The site on heat shock protein 15 posed a mixed chemical problem: acidic and polar side chains lay among small hydrophobic patches, largely on loops. A binder had to cover the nonpolar surface while replacing the hydrogen bonds that polar groups would otherwise make with water.

Target sequence: MSDTVRLDKWLWAARFFKTRQLAKKAIEGGKIHYNGGRSKTSKIVEQGALIRVPQGWDILEVEVLAVSDQRRGAPEARKLYEETPESRERREREAEARRLTNEVMQHPLKRPDKKQRRDIQRFQRHQGDE

The starting binder was a 124-residue nanobody: EVQLLESGGGEVQPGGSLRLSCAASGFTFSNSAMSWYRQAPGKQREWVSTILSKGDTEYAESVKGRFTISRDNAKNTLYLQMSSLRAEDTAVYYCAKSNLYIGRGGPTYTPFYWGQGTLVTVKP

Predicted structure:
């Protein structure tokens, strides 16, 4: 009972946001999904919930492993959650796609040939699906 | 709405066995930590065992080696297999949905939904 933890505080304790106010803004702005939907900042976090949260350029989906109202160092904060395998695989595919695009574009002394242009266009179409 | 319904309690002789069940509904059972608690007459409710969503288990020292917690996620059912029962095991047994809370004093399992309980009586 006294050990309930609000979503805004949990996000701060897990170190997804530097301040609780930033966590509140992200929730209010619809950037946070709790079990597949938007939620209030006051939502009480339950173990086993799935949370989608922005982290830099990425969007992570994590499973809540523990709740806490204590913001500690990064190693302790990582014990509060685990990224889902699906989220990790998606992020890795997107990161690799970005590396391949950057590698092709970073040959300024050499214009892309017809094959390279076709590969870039095909690759970019797959990344742009949204 | 979260619902937890225990069954399987009854009277048993010392050294006997019982299996308790807890039917769960109203939440995603497979993602939840689940616990058993018990309350003997005139005593405080005490933790018995917890099973985490990934299957890890923990037991109170008083029941280690005699009780086994398990879950069937397809049936949304929590179990407690009790064996080598003793008079001091007499209590109302409660199923609970719990959080793992990490506070200043370290990790604790904190129940926040309870069943109605099922009575286990170990006769002298």
């Amino acid at each position: 009972m006294s050990d309930t933890v609000r979503l805004d505080k949990w996000l701060w304790a897990a170190r997804f946001f530097k301040t609780r106010q930033l966590a509140k803004k992200a929730i209010e702005g619809g950037k946070i999904h709790y079990n597949g939907g938007r939620s209030k900042t006051s939502k009480i976090v339950e173990q086993g919930a799935l949370i989608r949260v922005p982290q830099g350029w990425d969007i992570l989906e994590v499973e809540v492993l523990a709740v806490s109202d204590q913001r500690r160092g990064a190693p302790e904060a990582r014990k509060l959650y685990e990224e889902t395998p699906e989220s990790r695989e998606r992020r890795e595919r997107e990161a690799e796609a970005r590396r391949l695009t950057n590698e092709v574009m970073q040959h300024p002394l050499k214009r892309p040939d017809k094959k390279q242009r076709r590969d870039i266009q095909r690759f970019q179409r797959h990344q742009g699906d949204e | 709405e979260v619902q937890l319904l225990e069954s399987g309690g009854g009277e048993v002789q010392p050294g006997g066995s019982l299996r308790l069940s807890c039917a769960a509904s109203g939440f995603t059972f497979s993602n939840s930590a689940m616990s058993w608690y018990r309350q003997a007459p005139g005593k405080q409710r005490e933790w018995v065992s917890t099973i985490l969503s990934k299957g890890d288990t923990e037991y109170a020292e008083s029941v280690k080696g005699r009780f086994t917690i398990s879950r069937d996620n397809a049936k949304n059912t929590l179990y407690l297999q009790m064996s080598s029962l003793r008079a001091e095991d007499t209590a109302v047994y409660y199923c609970a949905k719990s959080n793992l809370y990490i506070g200043r004093g370290g990790p604790t399992y904190t129940p926040f939904y309870w069943g109605q309980g099922t009575l286990v009586t170990v006769k002298p």

Every structure and binding outcome described here was computed rather than measured. Residues were numbered sequentially along each chain, without an antibody numbering scheme. Each trial mutated the parent sequence, meaning the best binder up to that point.

Trial 1 changed A to R at position 33, in CDR1, and the variant was predicted to be a much weaker binder than the parent sequence. A33 had only grazed target Q47, and with arginine the binder could not be placed reliably. The long, charged side chain may have lacked room.

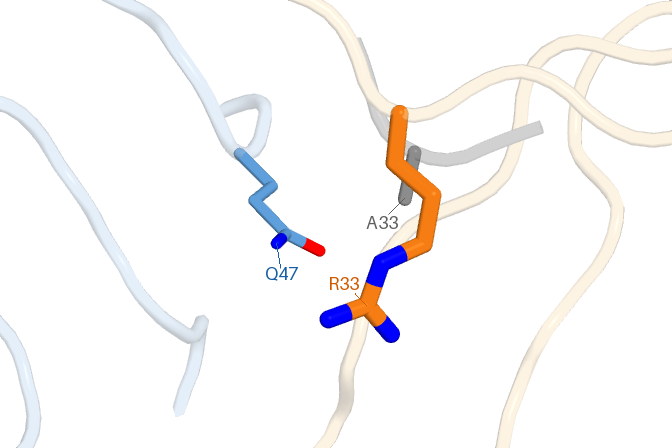
A to R at position 33 beside target Q47, with the old side chain gray, the new one orange and the target blue. In every panel, a dashed line is a polar contact in that particular model; the text follows the consensus of the predictions, so the two can differ.

In trial 2, the binder carrying N to R at position 31, in CDR1, showed a predicted gain in affinity over the parent sequence. N31 had brushed target Q47, G48 and E63. R31 lay against target G48, L50 and E63 and hydrogen-bonded to the G48 backbone, although binder Y101 lost its packing with target S68. Arginine probably suited this patch by combining a long aliphatic stem with a positive, hydrogen-donating tip. The variant became the parent sequence.

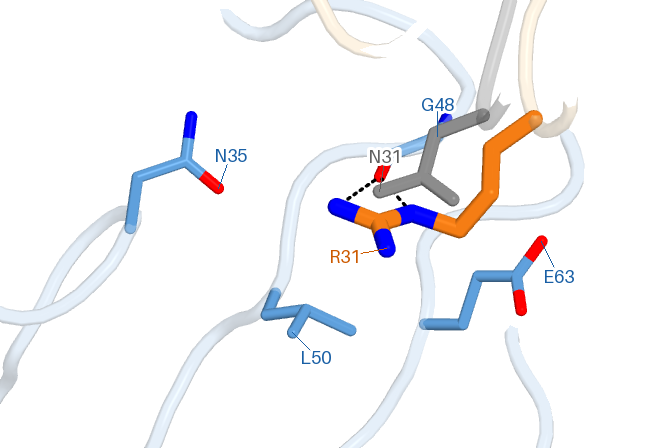
N to R at position 31, with target G48, L50 and E63.

In trial 3, S to A at position 32 and I to L at position 102 yielded a binder expected to grip the target more firmly than the parent sequence. Position 32 skimmed target Q47 before and after. In CDR3, L102 kept the packing on target A66 and the main-chain hydrogen bonds to V67 and S68, and also reached helix residues K79 and L80. Binder Y101 regained target S68, and the binder's R104 backbone bonded to target Q70. Leucine's different branching plausibly helped, though neither mutation was isolated. Both were carried forward.

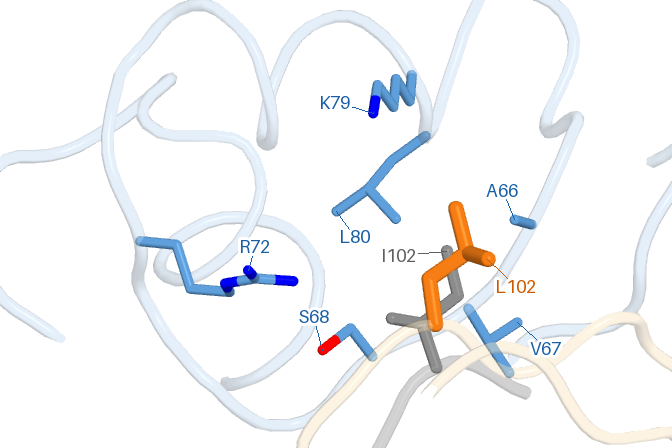
I to L at position 102, with target A66, V67, S68, K79 and L80.

Trial 4 combined R to L at position 31, L to W at position 100 and R to Q at position 104; modeling suggested that the binder lost much of the parent's affinity. No dependable complex emerged. Binder L100 had rested on target A66 and paired its backbone with V67, an arrangement that a bulky indole might disturb. Losing either arginine could also have mattered.

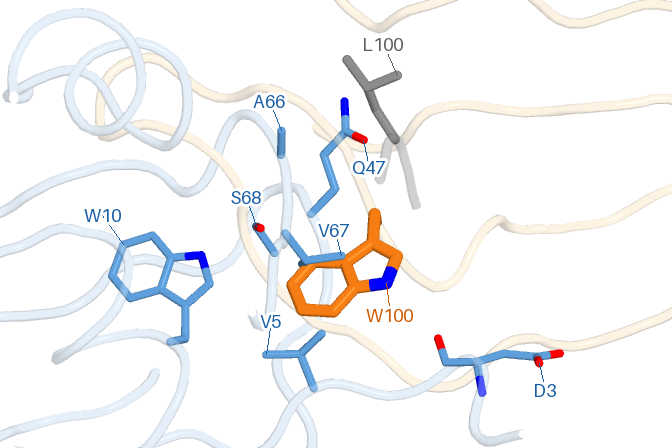
L to W at position 100, laid onto the parent's pose near target Q47, A66 and V67.

The trial 5 variant, with R to T at position 31 and S to L at position 98, was computed to bind far more weakly than the parent sequence. T31 hydrogen-bonded to target E63 but gave up arginine's packing and its bond to G48. Position 98 stayed in glancing contact with target Q47. The salt bridges from binder K54 to target E82 and binder K97 to target E46 disappeared, as did binder N99's packing on E46.

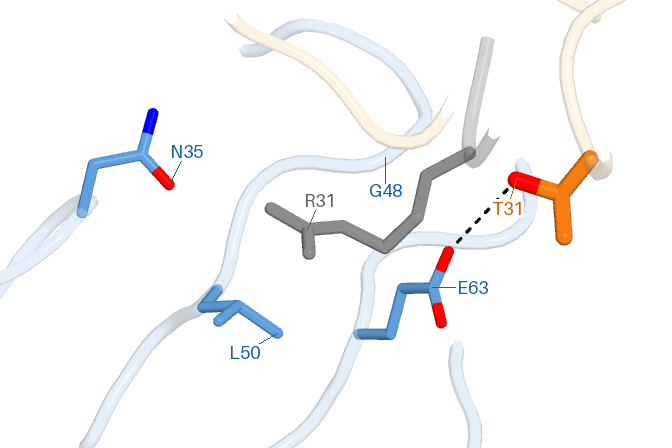
R to T at position 31, with target G48, L50 and E63.

In trial 6, the binder carrying F to G at position 112, in CDR3, showed a large predicted loss of affinity relative to the parent sequence. The ring had covered target T4, I44 and E46, whereas glycine scarcely reached E46. Hydrogen bonds from binder R31, N99 and Y113 to target G48, V45 and E46, respectively, also went, suggesting that bulk here steadied the wider interface.

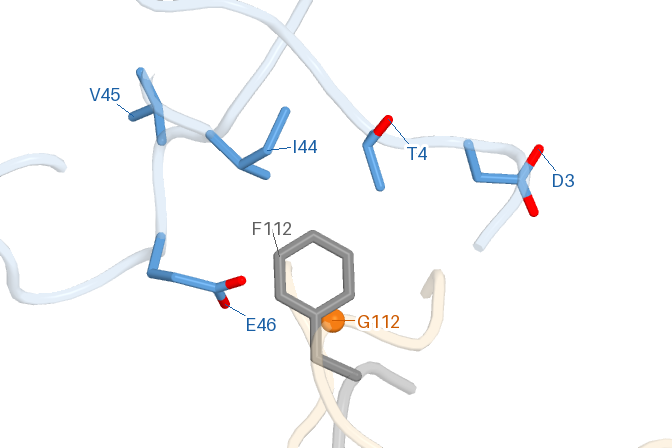
F to G at position 112, with target T4, I44 and E46.

In trial 7, F to Y at position 112 yielded a binder predicted to hold the target less firmly than the parent sequence. Y112 still leaned on target E46 but left T4 and I44. Its hydroxyl gained no hydrogen bond to the target, so the added polarity may have gone uncompensated.

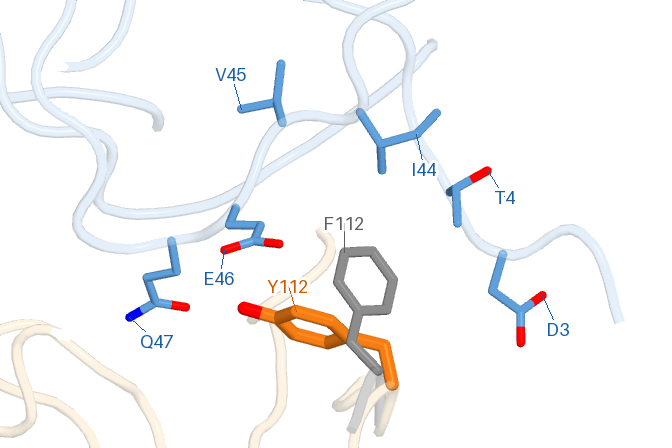
F to Y at position 112, with target T4, I44 and E46.

Trial 8 introduced R to N at position 31, G to V at position 106 and F to A at position 112, and modeled affinity fell far below the parent's. The binder shifted, with N31 bonding to target E63 and touching L65 and E82. Position 106 remained off the target, and A112 made no lasting contact. Binder K97 and N99 both let go of target E46, and N99 traded its bond to target V45 for packing on Q47. Shortening side chains on both flanks of the interface may have allowed the slip.

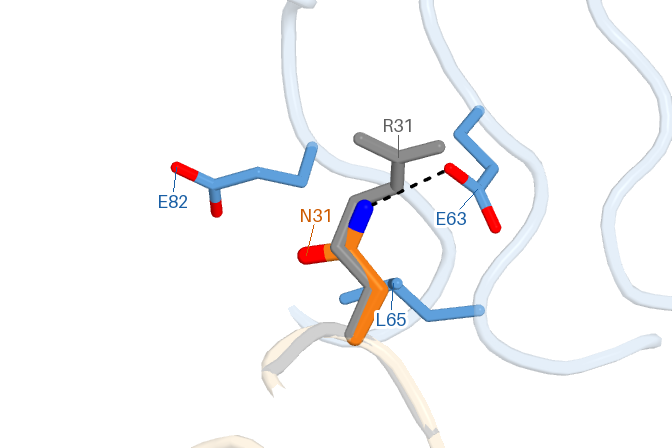
R to N at position 31, with the parent laid onto the new pose near target E63, L65 and E82.

The trial 9 variant, with R to N at position 31, L to I at position 102 and R to P at position 104, was predicted to be a much weaker binder than the parent sequence. Its placement was uncertain. The first two mutations restored starting residues that had reached less of the target, while proline removed a backbone NH and may have constrained CDR3.

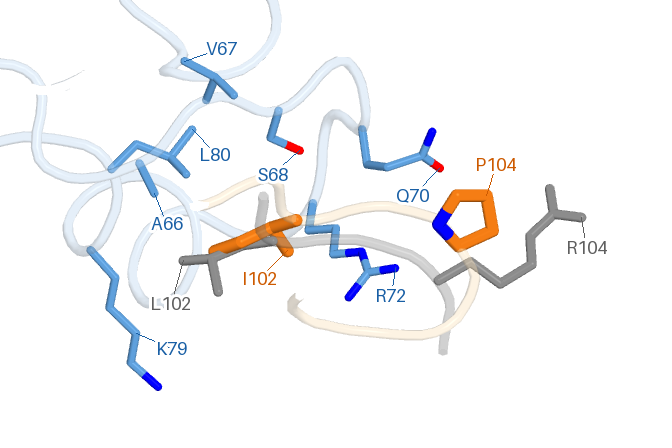
L to I at position 102 and R to P at position 104, with target A66, Q70, K79 and L80.

In trial 10, the binder carrying E to Y at position 58, in CDR2, showed a steep loss of computed affinity against the parent sequence. Neither residue contacted the target consistently. The salt bridge between binder K54 and target E82 vanished, but the contacts did not clearly explain so large an effect.

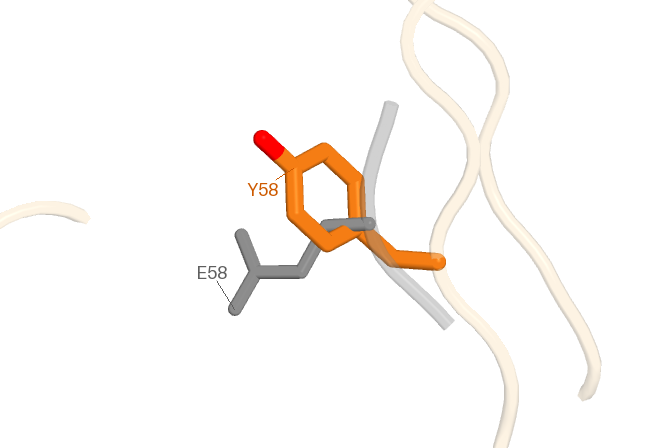
E to Y at position 58, with no target residue close enough to draw.

In trial 11, R to Q at position 31, Y to R at position 101 and T to R at position 110 yielded a binder expected to grip far less firmly than the parent sequence. No bound arrangement was convincing. Binder Y101 had spread over target V5, V67, S68 and D69, hydrogen-bonding to D69, and binder T110 had touched target D3. Nearby acids were apparently not enough to make these arginines useful, although the mutation at position 31 clouded that reading.

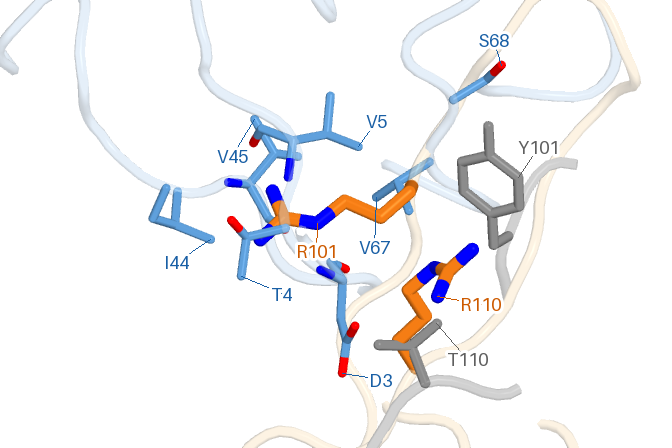
Y to R at position 101 and T to R at position 110, laid onto the parent's pose near target D3, V5 and V67.

Trial 12 paired R to Y at position 31 with Y to L at position 113, and modeling suggested a large drop from the parent's affinity. Y31 merely brushed target Q47 in place of arginine's contacts with G48, L50 and E63. L113 lacked the hydroxyl suited to bonding with target E46 and lost steady contact. Binder K54 also lost its salt bridge to target E82.

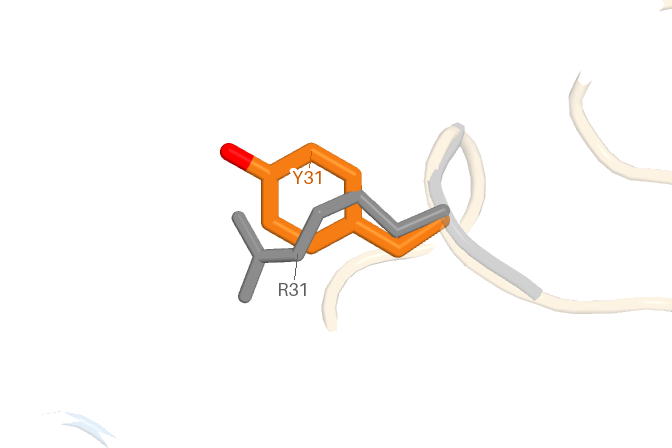
R to Y at position 31, with the parent laid onto the new pose and no target residue close enough to draw.

The trial 13 variant, G to D at position 103 in CDR3, was predicted to bind much more weakly than the parent sequence. Glycine had lightly touched target S68, Q70 and R72, while aspartate found no stable partner. That small difference explained little; the loop may have needed glycine's flexibility, or the carboxylate may have been unwelcome near an acidic surface.

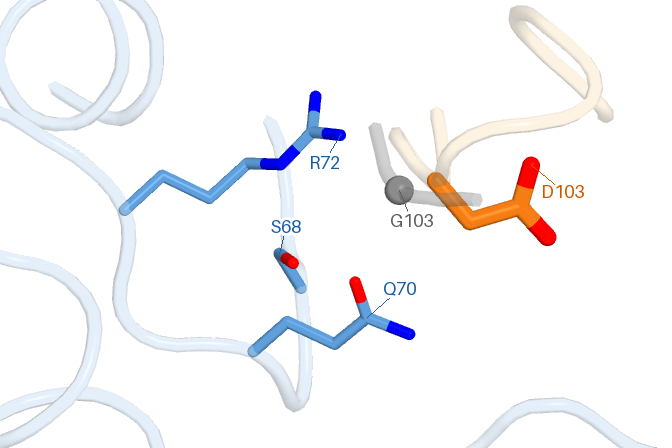
G to D at position 103, with target S68, Q70 and R72.

In trial 14, the binder carrying Y to V at position 101, F to K at position 112 and Y to K at position 113 showed a large predicted loss of affinity relative to the parent sequence. It could not be positioned with confidence. The rings had engaged target residues including V5, D69, I44 and E46. Any attraction between the lysines and E46 seemingly failed to repay the lost packing and hydrogen bonds.

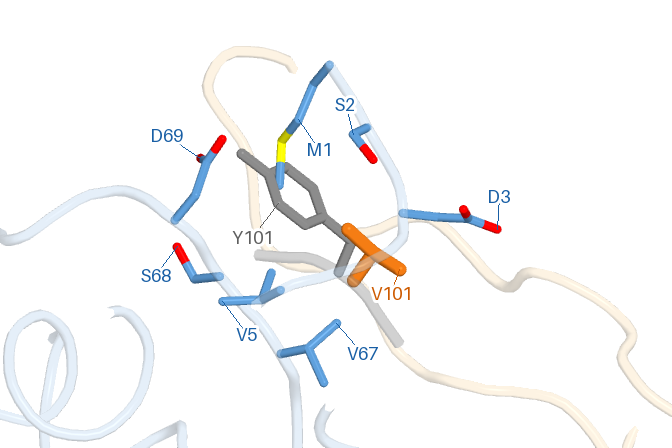
Y to V at position 101, with target V5, V67, S68 and D69.

In trial 15, R to S at position 31 and L to Y at position 100 yielded a binder computed to hold the target far less firmly than the parent sequence. Its binding mode was unresolved. Serine was probably too short to span target G48, L50 and E63, and tyrosine may have crowded target A66. The two effects could not be separated.

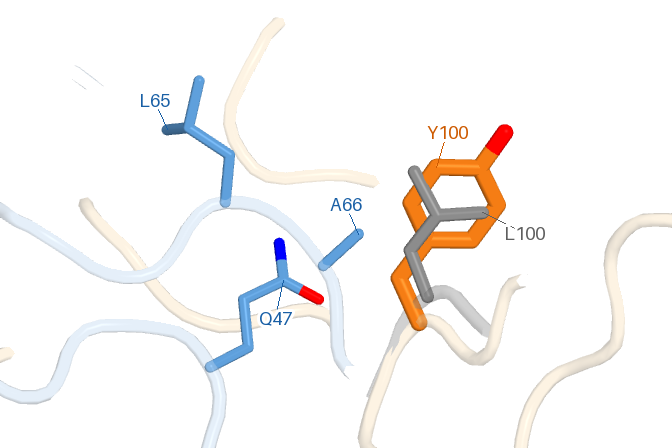
L to Y at position 100, with target Q47, L65 and A66.

Trial 16 combined R to L at position 31 with N to H at position 99, and modeling suggested that affinity fell sharply from the parent's. No trustworthy complex was obtained. Binder N99 had hydrogen-bonded to the backbone of target V45 and Q47, a geometry that histidine might not reproduce. Leucine's side chain, meanwhile, could offer no hydrogen bond to target G48.

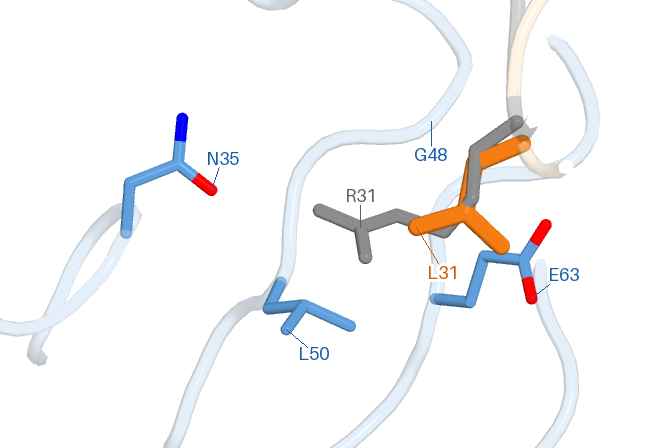
R to L at position 31, with target G48, L50 and E63.

The trial 17 variant, with L to G at position 52, E to Y at position 58 and F to I at position 112, was predicted to be a stronger binder than the parent sequence. In CDR2, G52 gave up a faint contact with target Q47, and Y58 stayed off the target. I112 packed against target E46 alone. Binder R31 exchanged its bond to target G48 for a salt bridge with E63, while binder K54 and R104 lost their polar links to target E82 and Q70.

The new salt bridge may have helped, but no mutation could be credited individually. Y58 had been strongly unfavorable alone, so its effect either depended on context or was outweighed. Since I112, like Y112, missed target T4 and I44, those contacts appeared dispensable here. All three mutations were carried forward.

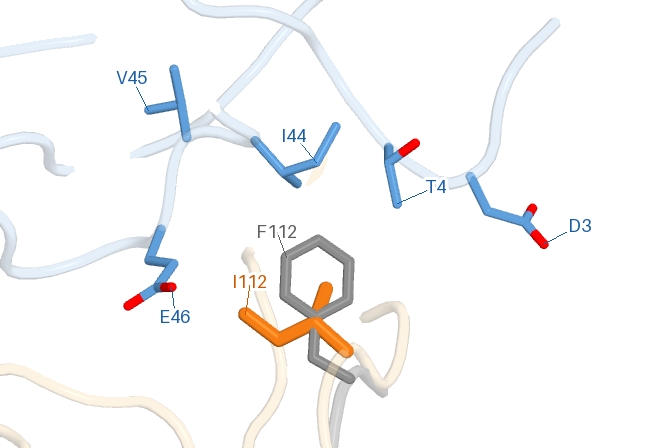
F to I at position 112, with target T4, I44 and E46.

In trial 18, the binder carrying S to L at position 98, L to N at position 102 and R to S at position 104 showed a large loss of predicted affinity against the parent sequence. No reliable placement was found. Binder S98 had skimmed target Q47, L102 had covered target A66 and L80, and R104 had rested on target Q70. Polar asparagine plausibly suited the A66 and L80 patch poorly, though the other mutations may have contributed.

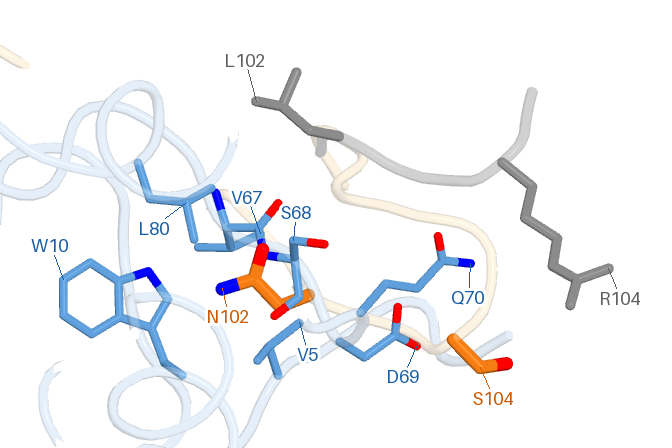
L to N at position 102 and R to S at position 104, laid onto the parent's pose near target V67, Q70 and L80.

The best design overall came from trial 17. It carried R31, A32, G52, Y58, L102 and I112 and was predicted to bind far better than the starting nanobody.

Its sequence: EVQLLESGGGEVQPGGSLRLSCAASGFTFSRAAMSWYRQAPGKQREWVSTIGSKGDTYYAESVKGRFTISRDNAKNTLYLQMSSLRAEDTAVYYCAKSNLYLGRGGPTYTPIYWGQGTLVTVKP

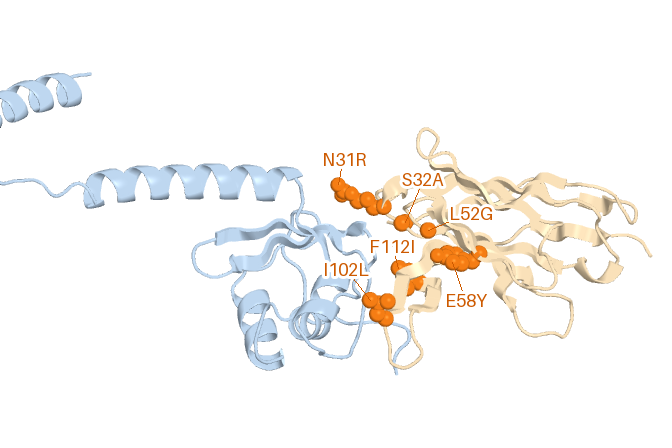
The whole final complex, with the target pale blue, the binder pale orange and side chains that differ from the start as orange spheres.

Taken together, the predictions favored a binder whose CDR3 paired its backbone with target V67 through L100 and L102, with leucine at 102 also covering target A66 and L80. Around that core they favored a compact amide at binder position 99 for the backbone of target V45 and Q47, and tyrosine at 101 for target V5, V67 and D69. Target E46 was best met by a positive K97, a hydrogen-bonding Y113 and a sizeable nonpolar residue, F or I, at 112. In CDR1, arginine at 31 supplied reach and charge for target G48, L50 and E63.

Single mutations argued against arginine at binder position 33, aspartate at 103, glycine or tyrosine at 112, and tyrosine at 58 on its own. Less certainly, since the mutations came in groups, the predictions also disfavored aromatic rings at 100, a polar residue at 102, proline at 104, and trading the CDR3 rings for positive charges.